User: What is the target, and where is its site?

Model: It is a HicB family antitoxin from a type II toxin-antitoxin system of Rossellomorea marisflavi. The site spans acidic strands, nearby loops and a helical face. Every outcome here is a prediction from modelled complexes, not a measurement.

User: The target sequence is: MSSVIYKYYAVIEEEQEEDGSSAFIVSFPDLDNVFTDGDTLEEAVKHAWEVLVSMLWICEEDGTPFSPPSPVSTLKDRLKEGDSLVLIEVDTDKDGLE

The starting antibody Fv is: VH: EVQLQESGPSLVKPSQTLSLTCSVTGDSKTRNYWSWIRKFPGNKLEYMGYISYDDDEYYHPSLKSRISITRDTSKNQHYLQLSSVTTEDTATYYCANLFLRYWGEGTLVTVSA VL: DIVLTQSPATLSVTPGDSVSLSCRASQSVFKMLHWYQQKSHESPRLLIKYSFTRASGIPSRFSGSGSGTDFTLSINSVETEDFGMYFCQQDLNGQSTFGGGTKLEIK

The predicted pose of the binder on its target:
């Protein structure tokens, strides 16, 4: 049994489009080059989950190292006004593809 | 409305550094990421990398030793430098946003002796 | 590297035909697969994001499906303005790879 559960915070920035609608931009402070977006907060969180599990699964398969998750206290100092911080939990054995 | 425009030389000699500028207008967002993409003869597209509003950089691993993306926020410009070019770097170069929703018009760069 | 393989390379059709374009990924990209159209002398234009969601302003005759490794772009009743190149793109890690393209041309 090799189930591995990871918990990373995503930062979600809401941007206003010219037509008054919102876009939600997702990044991971501990993981370079992991981004996604959504047209709603719920969609952005779903996409955040998908990119996180995918990226970590690929790193495990390739043997590529990745940073461990930071404590929330260290991340709060790096937030900008208006950012949302959302904890994303993934299981690369259960939710990854082979 | 966001508009992007590439500029730079259309002809570069082998072993030189290719340098291109992307000029951005109509953008009111504060946290932008700007990408460079190229299209080779034969319609192959390659994502080259990005630079962010706070100078985070990402480069495609195959280009990492030769590529630099920089920015000048006061001019709303982003720059691509690709060193040690060969004829295999002949392509149309585009700038775009991170999620590739806004693209420049593209500029053809030919690498030839 | 995640390789995207598009087929067929060229698809010759008469306006009014319905067609399907295939994109296969070398490993799962979940739903992080997007479709672009590029007409002659134009920049790429986003058609479908996240496998099945039409971009703003894209006609309903375009639809997408698939997840994991097998993806399809469908065009119901091709119009003359639809001829051109179609590319799939994945962006699982913020870096994209693109398929080799399918040329949709008039028969």
């Amino acid at each position: 049994m090799s189930s591995v559960i990871y918990k990373y915070y995503a930062v979600i920035e809401e941007e206003q489009e010219e037509d008054g609608s919102s876009a939600f931009i997702v990044s991971f402070p501990d993981l370079d080059n992991v981004f996604t977006d959504g047209d709603t907060l719920e969609e952005a969180v779903k996409h955040a989950w998908e990119v996180l599990v995918s990226m970590l699964w690929i790193c495990e398969e390739d043997g590529t190292p990745f940073s461990p998750p930071s404590p929330v206290s260290t991340l709060k100092d790096r937030l900008k006004e208006g950012d949302s911080l959302v904890l994303i939990e993934v299981d690369t054995d259960k939710d990854g593809l082979e | 409305e966001v508009q992007l425009q590439e500029s730079g030389p259309s002809l570069v000699k082998p072993s030189q550094t290719l340098s291109l500028t992307c000029s951005v207008t109509g953008d009111s967002k504060t946290r932008n990421y700007w990408s460079w993409i190229r299209k080779f003869p034969g319609n192959k597209l390659e994502y080259m990398g990005y630079i962010s509003y706070d100078d985070d950089e990402y480069y495609h691993p195959s280009l990492k030793s030769r590529i630099s993306i920089t920015r000048d926020t006061s001019k709303n410009q982003h720059y691509l430098q690709l060193s040690s070019v060969t004829t295999e770097d002949t392509a149309t170069y585009y700038c775009a946003n991170l999620f590739l929703r806004y693209w420049g018009e593209g500029t053809l760069v030919t690498v030839s002796a | 590297d995640i390789v995207l393989t598009q087929s067929p390379a060229t698809l010759s059709v008469t306006p009014g035909d319905s067609v399907s374009l295939s994109c296969r990924a070398s490993q799962s990209v979940f739903k992080m697969l997007h479709w672009y159209q590029q007409k002659s002398h134009e920049s790429p234009r986003l058609l479908i994001k996240y496998s099945f969601t039409r971009a703003s302003g894209i006609p309903s005759r375009f639809s997408g499906s698939g997840s994991g490794t097998d993806f399809t772009l469908s065009i119901n009743s091709v119009e003359t303005e639809d001829f051109g190149m179609y590319f799939c793109q994945q962006d699982l890690n913020g870096q994209s790879t693109f398929g080799g393209g399918t040329k949709l041309e008039i028969k």

H: and L: mark its heavy and light chains, each numbered sequentially; target residues have no prefix. How does H:Tyr58→Trp + L:Tyr50→Pro fare?

Model: It ranks far lower than the start, with no reliable placement. H:Tyr58 lay against Asn33, while L:Tyr50, in CDR-L2, hydrogen-bonded to Thr36 and Asp37 and touched His47. Proline cannot supply those bonds, a plausible cause.

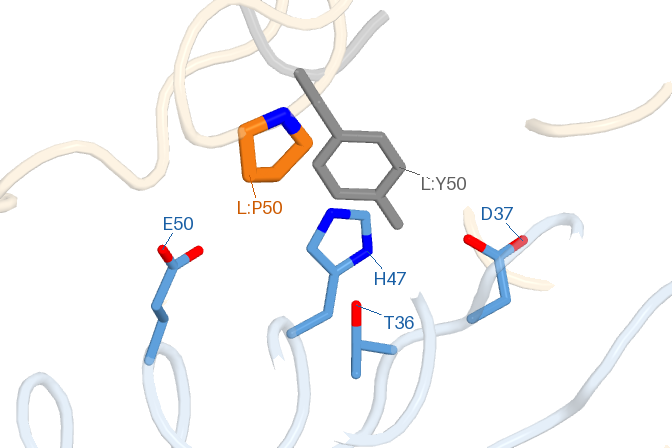
L:Tyr50→Pro near Thr36, Asp37 and His47, with the old side chain gray, the new orange and target residues blue. The close-ups each come from a single predicted structure, whose polar contacts are dashed; the description keeps to bonds found in a majority of the models.

User: What about H:Gly26→Leu + H:Tyr50→Pro + L:Leu92→Trp?

Model: The modelled interface deteriorates sharply, leaving no trustworthy pose. The original residues met Glu18 (faintly), Phe35 and Ser54, respectively. Proline may distort CDR-H2, but no substitution is isolated.

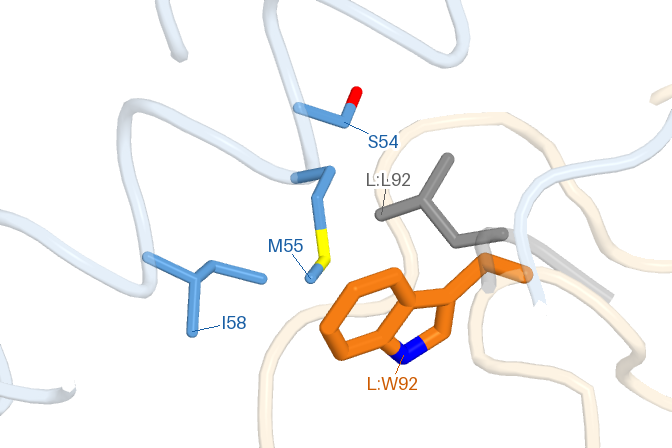
L:Leu92→Trp near Ser54, Met55 and Ile58.

User: And H:Arg31→Leu + L:Met32→Ala?

Model: This ranks much lower, with placement uncertain. Leucine cannot keep H:Arg31's salt bridges to Glu13 and Asp83, and alanine probably falls short of His47, Glu50 and Val51, which L:Met32 covered.

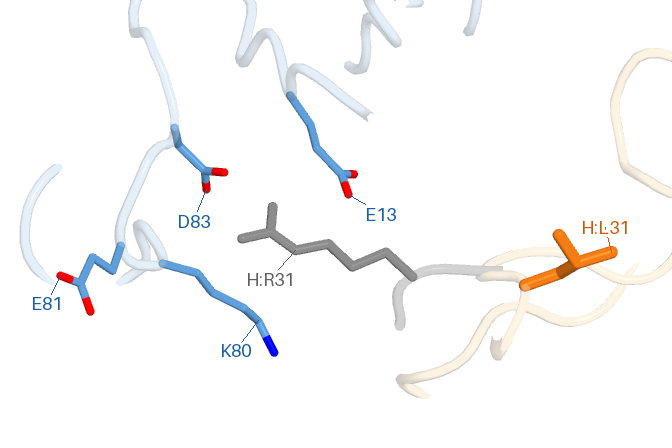
H:Arg31→Leu, overlaid on the earlier pose, near Glu13, Lys80 and Asp83.

User: What does L:Ser28→Phe + L:Lys31→Tyr + L:Asn93→Gln do?

Model: The ranking is essentially unchanged. Phenylalanine adds Glu98 to the Leu97 contact and tyrosine removes a like charge near Lys46, but glutamine only grazes Met55, where asparagine rested.

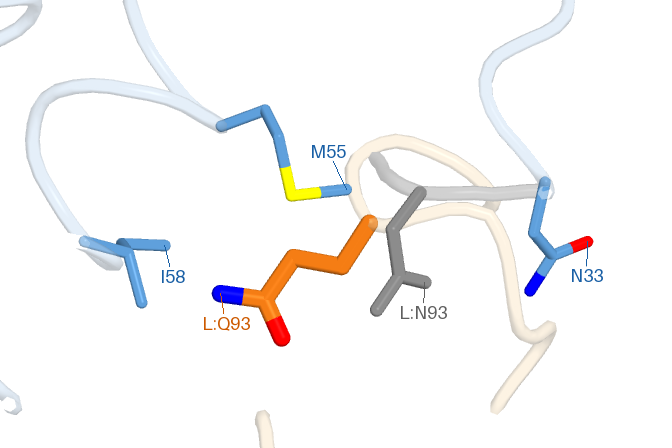
L:Asn93→Gln near Asn33, Met55 and Ile58.

User: And H:Arg31→Gly + H:Tyr50→Thr?

Model: It ranks far lower and finds no dependable pose. Losing arginine's salt bridges, tyrosine's ring against Phe35, or both could be responsible.

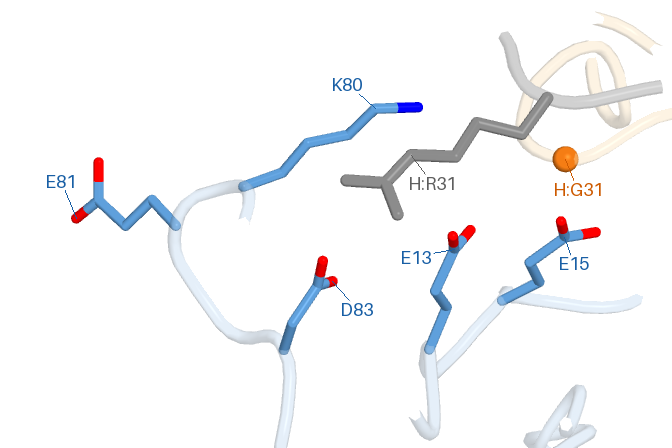
H:Arg31→Gly near Glu13, Glu15 and Asp83.

User: How about H:Tyr53→Arg + H:Asp56→Lys?

Model: The modelled interface improves, making this the current lead. In CDR-H2, tyrosine only brushed Lys80; arginine forms salt bridges with Glu13 and Asp83. The pose shifts, and H:Arg31 now pairs with Glu15 and Glu17. Positive charge seems to suit this acidic patch, although H:Lys56, replacing an unengaged aspartate, sits near the like-charged Arg78.

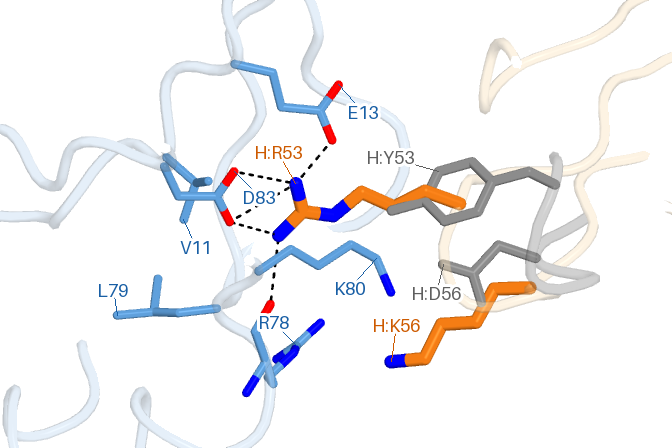
H:Tyr53→Arg + H:Asp56→Lys near Glu13, Arg78, Lys80 and Asp83.

User: And H:Lys29→Val + H:Tyr33→His + L:Met32→His?

Model: This ranks higher and becomes the current lead. L:His32, in CDR-L1, trades methionine's Val51 contact for His47 and hydrogen-bonds to Glu50, a possible source of the gain. H:His33 keeps Phe35 but loses Glu13 and Ile25, while H:29 has no steady contact either way. The pose also shifts, blurring credit.

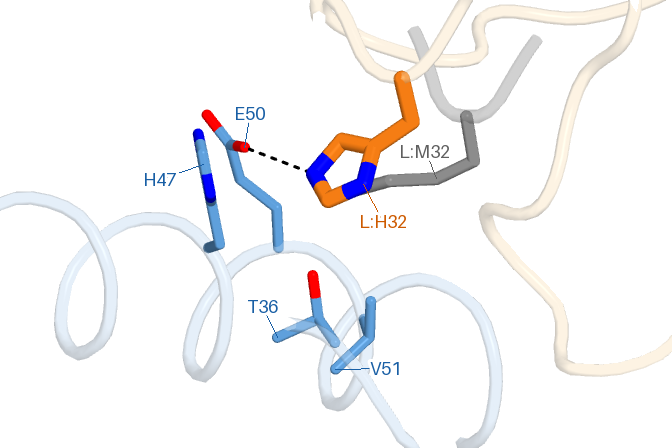
L:Met32→His near His47, Glu50 and Val51.

User: What about H:Tyr58→Trp + H:Leu98→Ile + L:Tyr50→Asp + L:Ser56→Asn?

Model: It ranks lower than the current lead. L:Asp50 gives up tyrosine's hydrogen bonds and puts negative charge beside Asp37 and Glu43, the likeliest cause. The other three positions keep their contacts with Asn33, Phe35 and, marginally, Asp19.

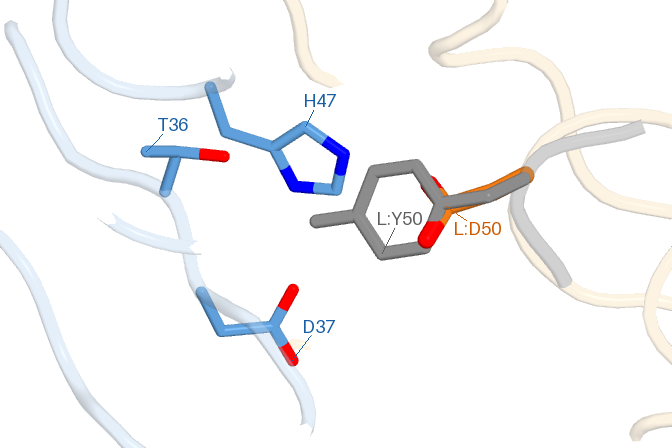
L:Tyr50→Asp near Thr36, Asp37 and His47.

User: And H:Tyr50→Ile + L:Asp91→Ser + L:Leu92→Ile + L:Ser96→Arg?

Model: The modelled interface improves, and all four carry forward into the current lead. H:Ile50 keeps Phe35 but drops the hydrogen bond to Asn33, which L:Arg96 now makes from a previously unengaged CDR-L3 position. L:Ile92 retains Glu50, Val51 and Ser54, and L:Ser91 skims Phe35 and Val51. Removing negative charge and adding positive may help against this acidic target.

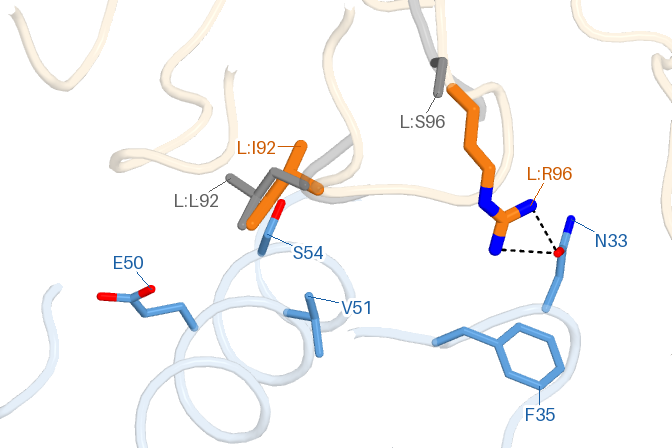
L:Leu92→Ile + L:Ser96→Arg near Asn33, Glu50, Val51 and Ser54.

User: What happens with H:Val29→Trp + L:His32→Met?

Model: The variant ranks lower. H:Val29 now lies against Glu17 and Glu18 in the current lead, and tryptophan loses both. Methionine regains Val51 but forfeits His47 and the Glu50 hydrogen bond. Either loss could matter.

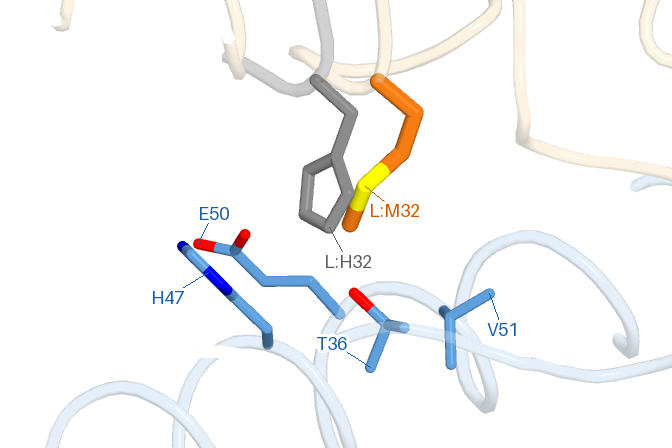
L:His32→Met near His47, Glu50 and Val51.

User: And H:Arg31→Leu + H:Leu98→Phe + L:His32→Gln + L:Lys49→Asn?

Model: The modelled interface deteriorates. Salt bridges vanish from H:31 to Glu15 and Glu17, and from framework position L:49 to Asp39. Those losses apparently outweigh glutamine's hydrogen bonds to Thr36, Glu50 and the His47 backbone. H:Phe98 spreads across the strands, but H:Ile50 and H:Phe99 lose Phe35.

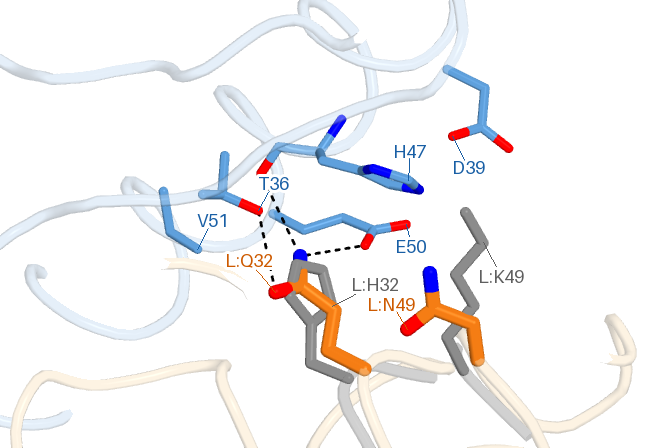
L:His32→Gln + L:Lys49→Asn near Thr36, Asp39, His47 and Glu50.

User: How does H:Ser52→Val + L:Ile92→Ser do?

Model: It ranks lower. Valine loses serine's contact with Phe35, and L:Ser92 hardly reaches Val51 and Ser54, suggesting that the helix favors more nonpolar bulk here. L:Arg96 also loses its bond to Asn33.

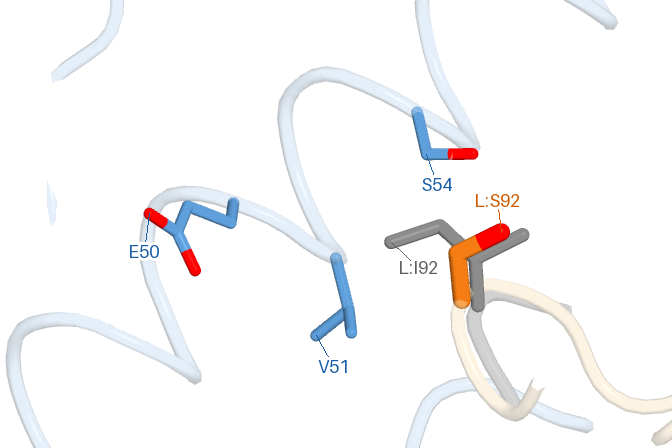
L:Ile92→Ser near Glu50, Val51 and Ser54.

User: And H:Ser28→Gly + H:Arg53→His + H:Asp54→Val?

Model: The modelled interface deteriorates. Histidine hydrogen-bonds to Glu13 but lacks arginine's salt bridges, and valine merely touches Lys80, with which aspartate formed an ion pair. H:28 stays unengaged, so lost charge pairing is the probable explanation.

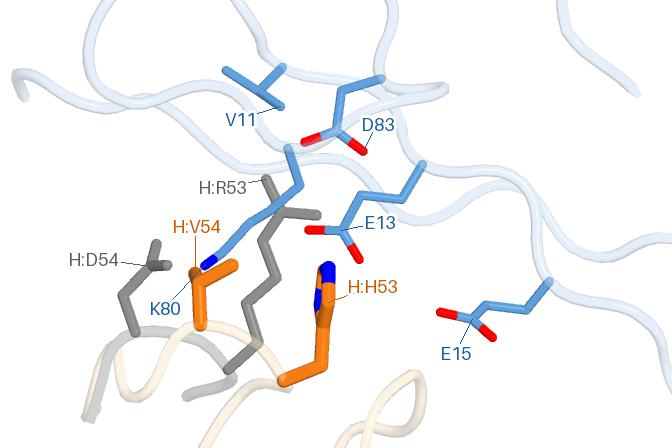
H:Arg53→His + H:Asp54→Val near Glu13, Lys80 and Asp83.

User: What about H:Phe99→Ser + L:Asn93→Thr?

Model: The ranking holds about level. In CDR-H3, serine abandons phenylalanine's contacts with Ile25, Phe35 and Thr36 and just grazes Asp37, while threonine settles against Ile58. The contacts do not explain why losing the ring costs so little.

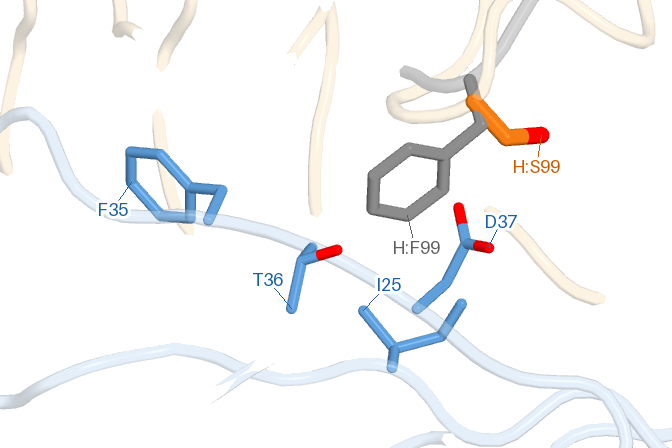
H:Phe99→Ser near Ile25, Phe35, Thr36 and Asp37.

User: And H:His33→Tyr + H:Phe99→Arg?

Model: It ranks about the same. Arginine leaves Phe35 and Thr36 but forms salt bridges with Glu17, Asp37 and Asp39. Tyrosine exchanges a hydrogen bond to Glu13 for one to Ser27, and the L:Arg96 bond to Asn33 disappears. Gains and losses may cancel.

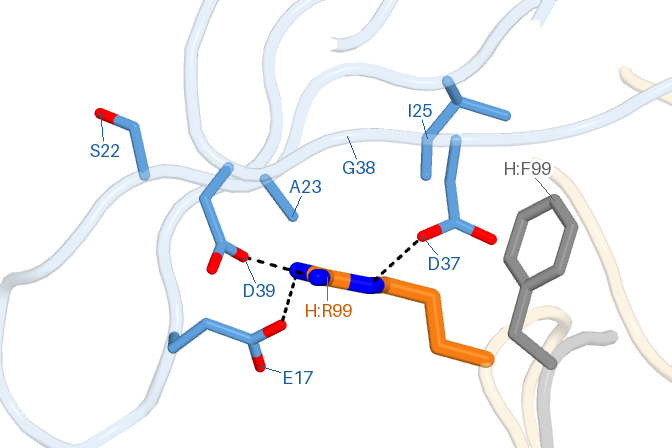
H:Phe99→Arg near Glu17, Ile25, Asp37 and Asp39.

User: What does H:Ser28→Leu + H:Tyr58→Phe do?

Model: The modelled interface is comparable. H:28 remains unengaged, and phenylalanine preserves tyrosine's contacts with Asp32, Asn33 and Phe35, so the hydroxyl looks dispensable.

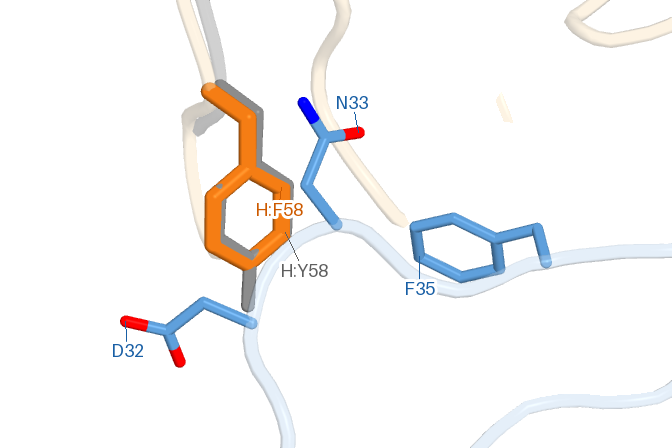
H:Tyr58→Phe near Asp32, Asn33 and Phe35.

User: And H:Phe99→Tyr + H:Tyr102→Trp + L:Tyr50→Asn?

Model: This ranks far lower. L:Asn50 loses the bonds to Thr36 and Asp37, H:Trp102 loses the Glu17 bond and Glu18 contact, and H:Tyr99 leaves Phe35 and Thr36. Since H:99 tolerates other replacements, the two lost tyrosines are the stronger suspects.

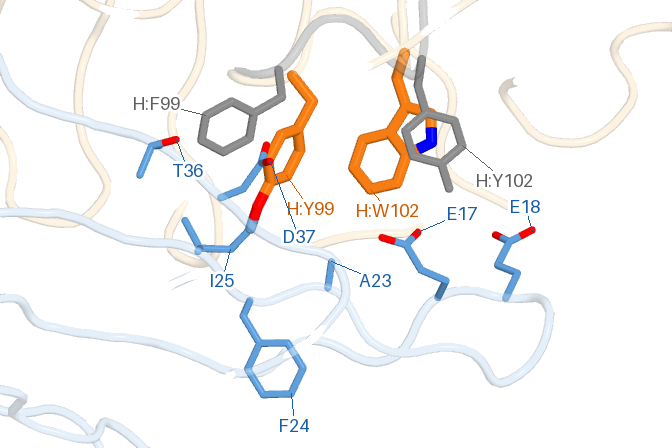
H:Phe99→Tyr + H:Tyr102→Trp near Glu17, Glu18, Ile25 and Asp37.

User: How about L:Tyr50→Thr + L:Ile92→Trp?

Model: The modelled interface deteriorates greatly. Tryptophan keeps isoleucine's helix contacts and adds a hydrogen bond to Ser54, but threonine only brushes His47, probably being too short to bond with Thr36 and Asp37.

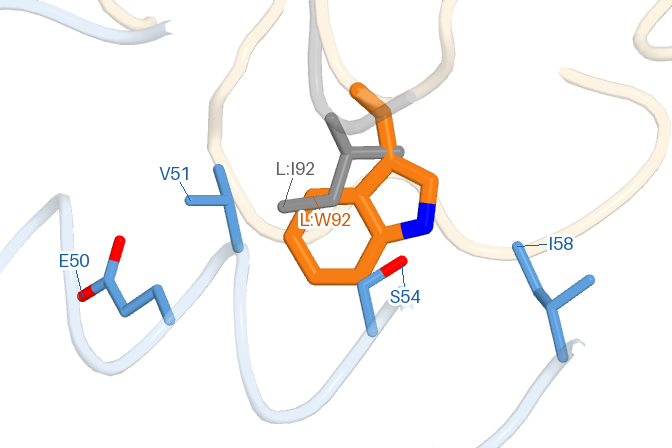
L:Ile92→Trp near Glu50, Val51 and Ser54.

User: Which design is best overall?

Model: The current lead, with H:Lys29→Val + H:Tyr33→His + H:Tyr50→Ile + H:Tyr53→Arg + H:Asp56→Lys + L:Met32→His + L:Asp91→Ser + L:Leu92→Ile + L:Ser96→Arg. It ranks far higher than the start, and its interface is predicted with confidence.

Its sequence is: VH: EVQLQESGPSLVKPSQTLSLTCSVTGDSVTRNHWSWIRKFPGNKLEYMGIISRDDKEYYHPSLKSRISITRDTSKNQHYLQLSSVTTEDTATYYCANLFLRYWGEGTLVTVSA VL: DIVLTQSPATLSVTPGDSVSLSCRASQSVFKHLHWYQQKSHESPRLLIKYSFTRASGIPSRFSGSGSGTDFTLSINSVETEDFGMYFCQQSINGQRTFGGGTKLEIK

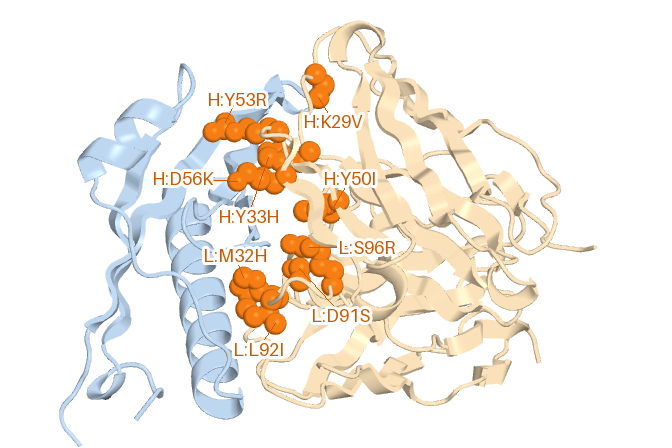
The final complex, with the target pale blue, the binder pale orange and side chains differing from the start as orange spheres.

User: So what does this target want from a binder?

Model: Substitutions came in groups, so individual roles are inferred. The predictions favor arginine at H:31 and H:53 facing Glu13, Glu15, Glu17 and Asp83, with H:Asp54 opposite Lys80 and L:Lys49 opposite Asp39. They favor tyrosine at L:50 bonding to Thr36 and Asp37, since every variant replacing it ranks lower, and hydrogen bonds from H:Tyr102 to Glu17 and L:Arg96 to Asn33.

Along the helix, they favor histidine at L:32 and a medium aliphatic side chain at L:92. Around Phe35, isoleucine suits H:50 and tyrosine or phenylalanine suits H:58, while H:99 is more permissive than its contacts suggest. They argue against removing the charge pairs, placing an acid beside Asp37, proline at either position 50, and tryptophan at H:58 or L:92, though those tryptophans always accompany other suspect substitutions.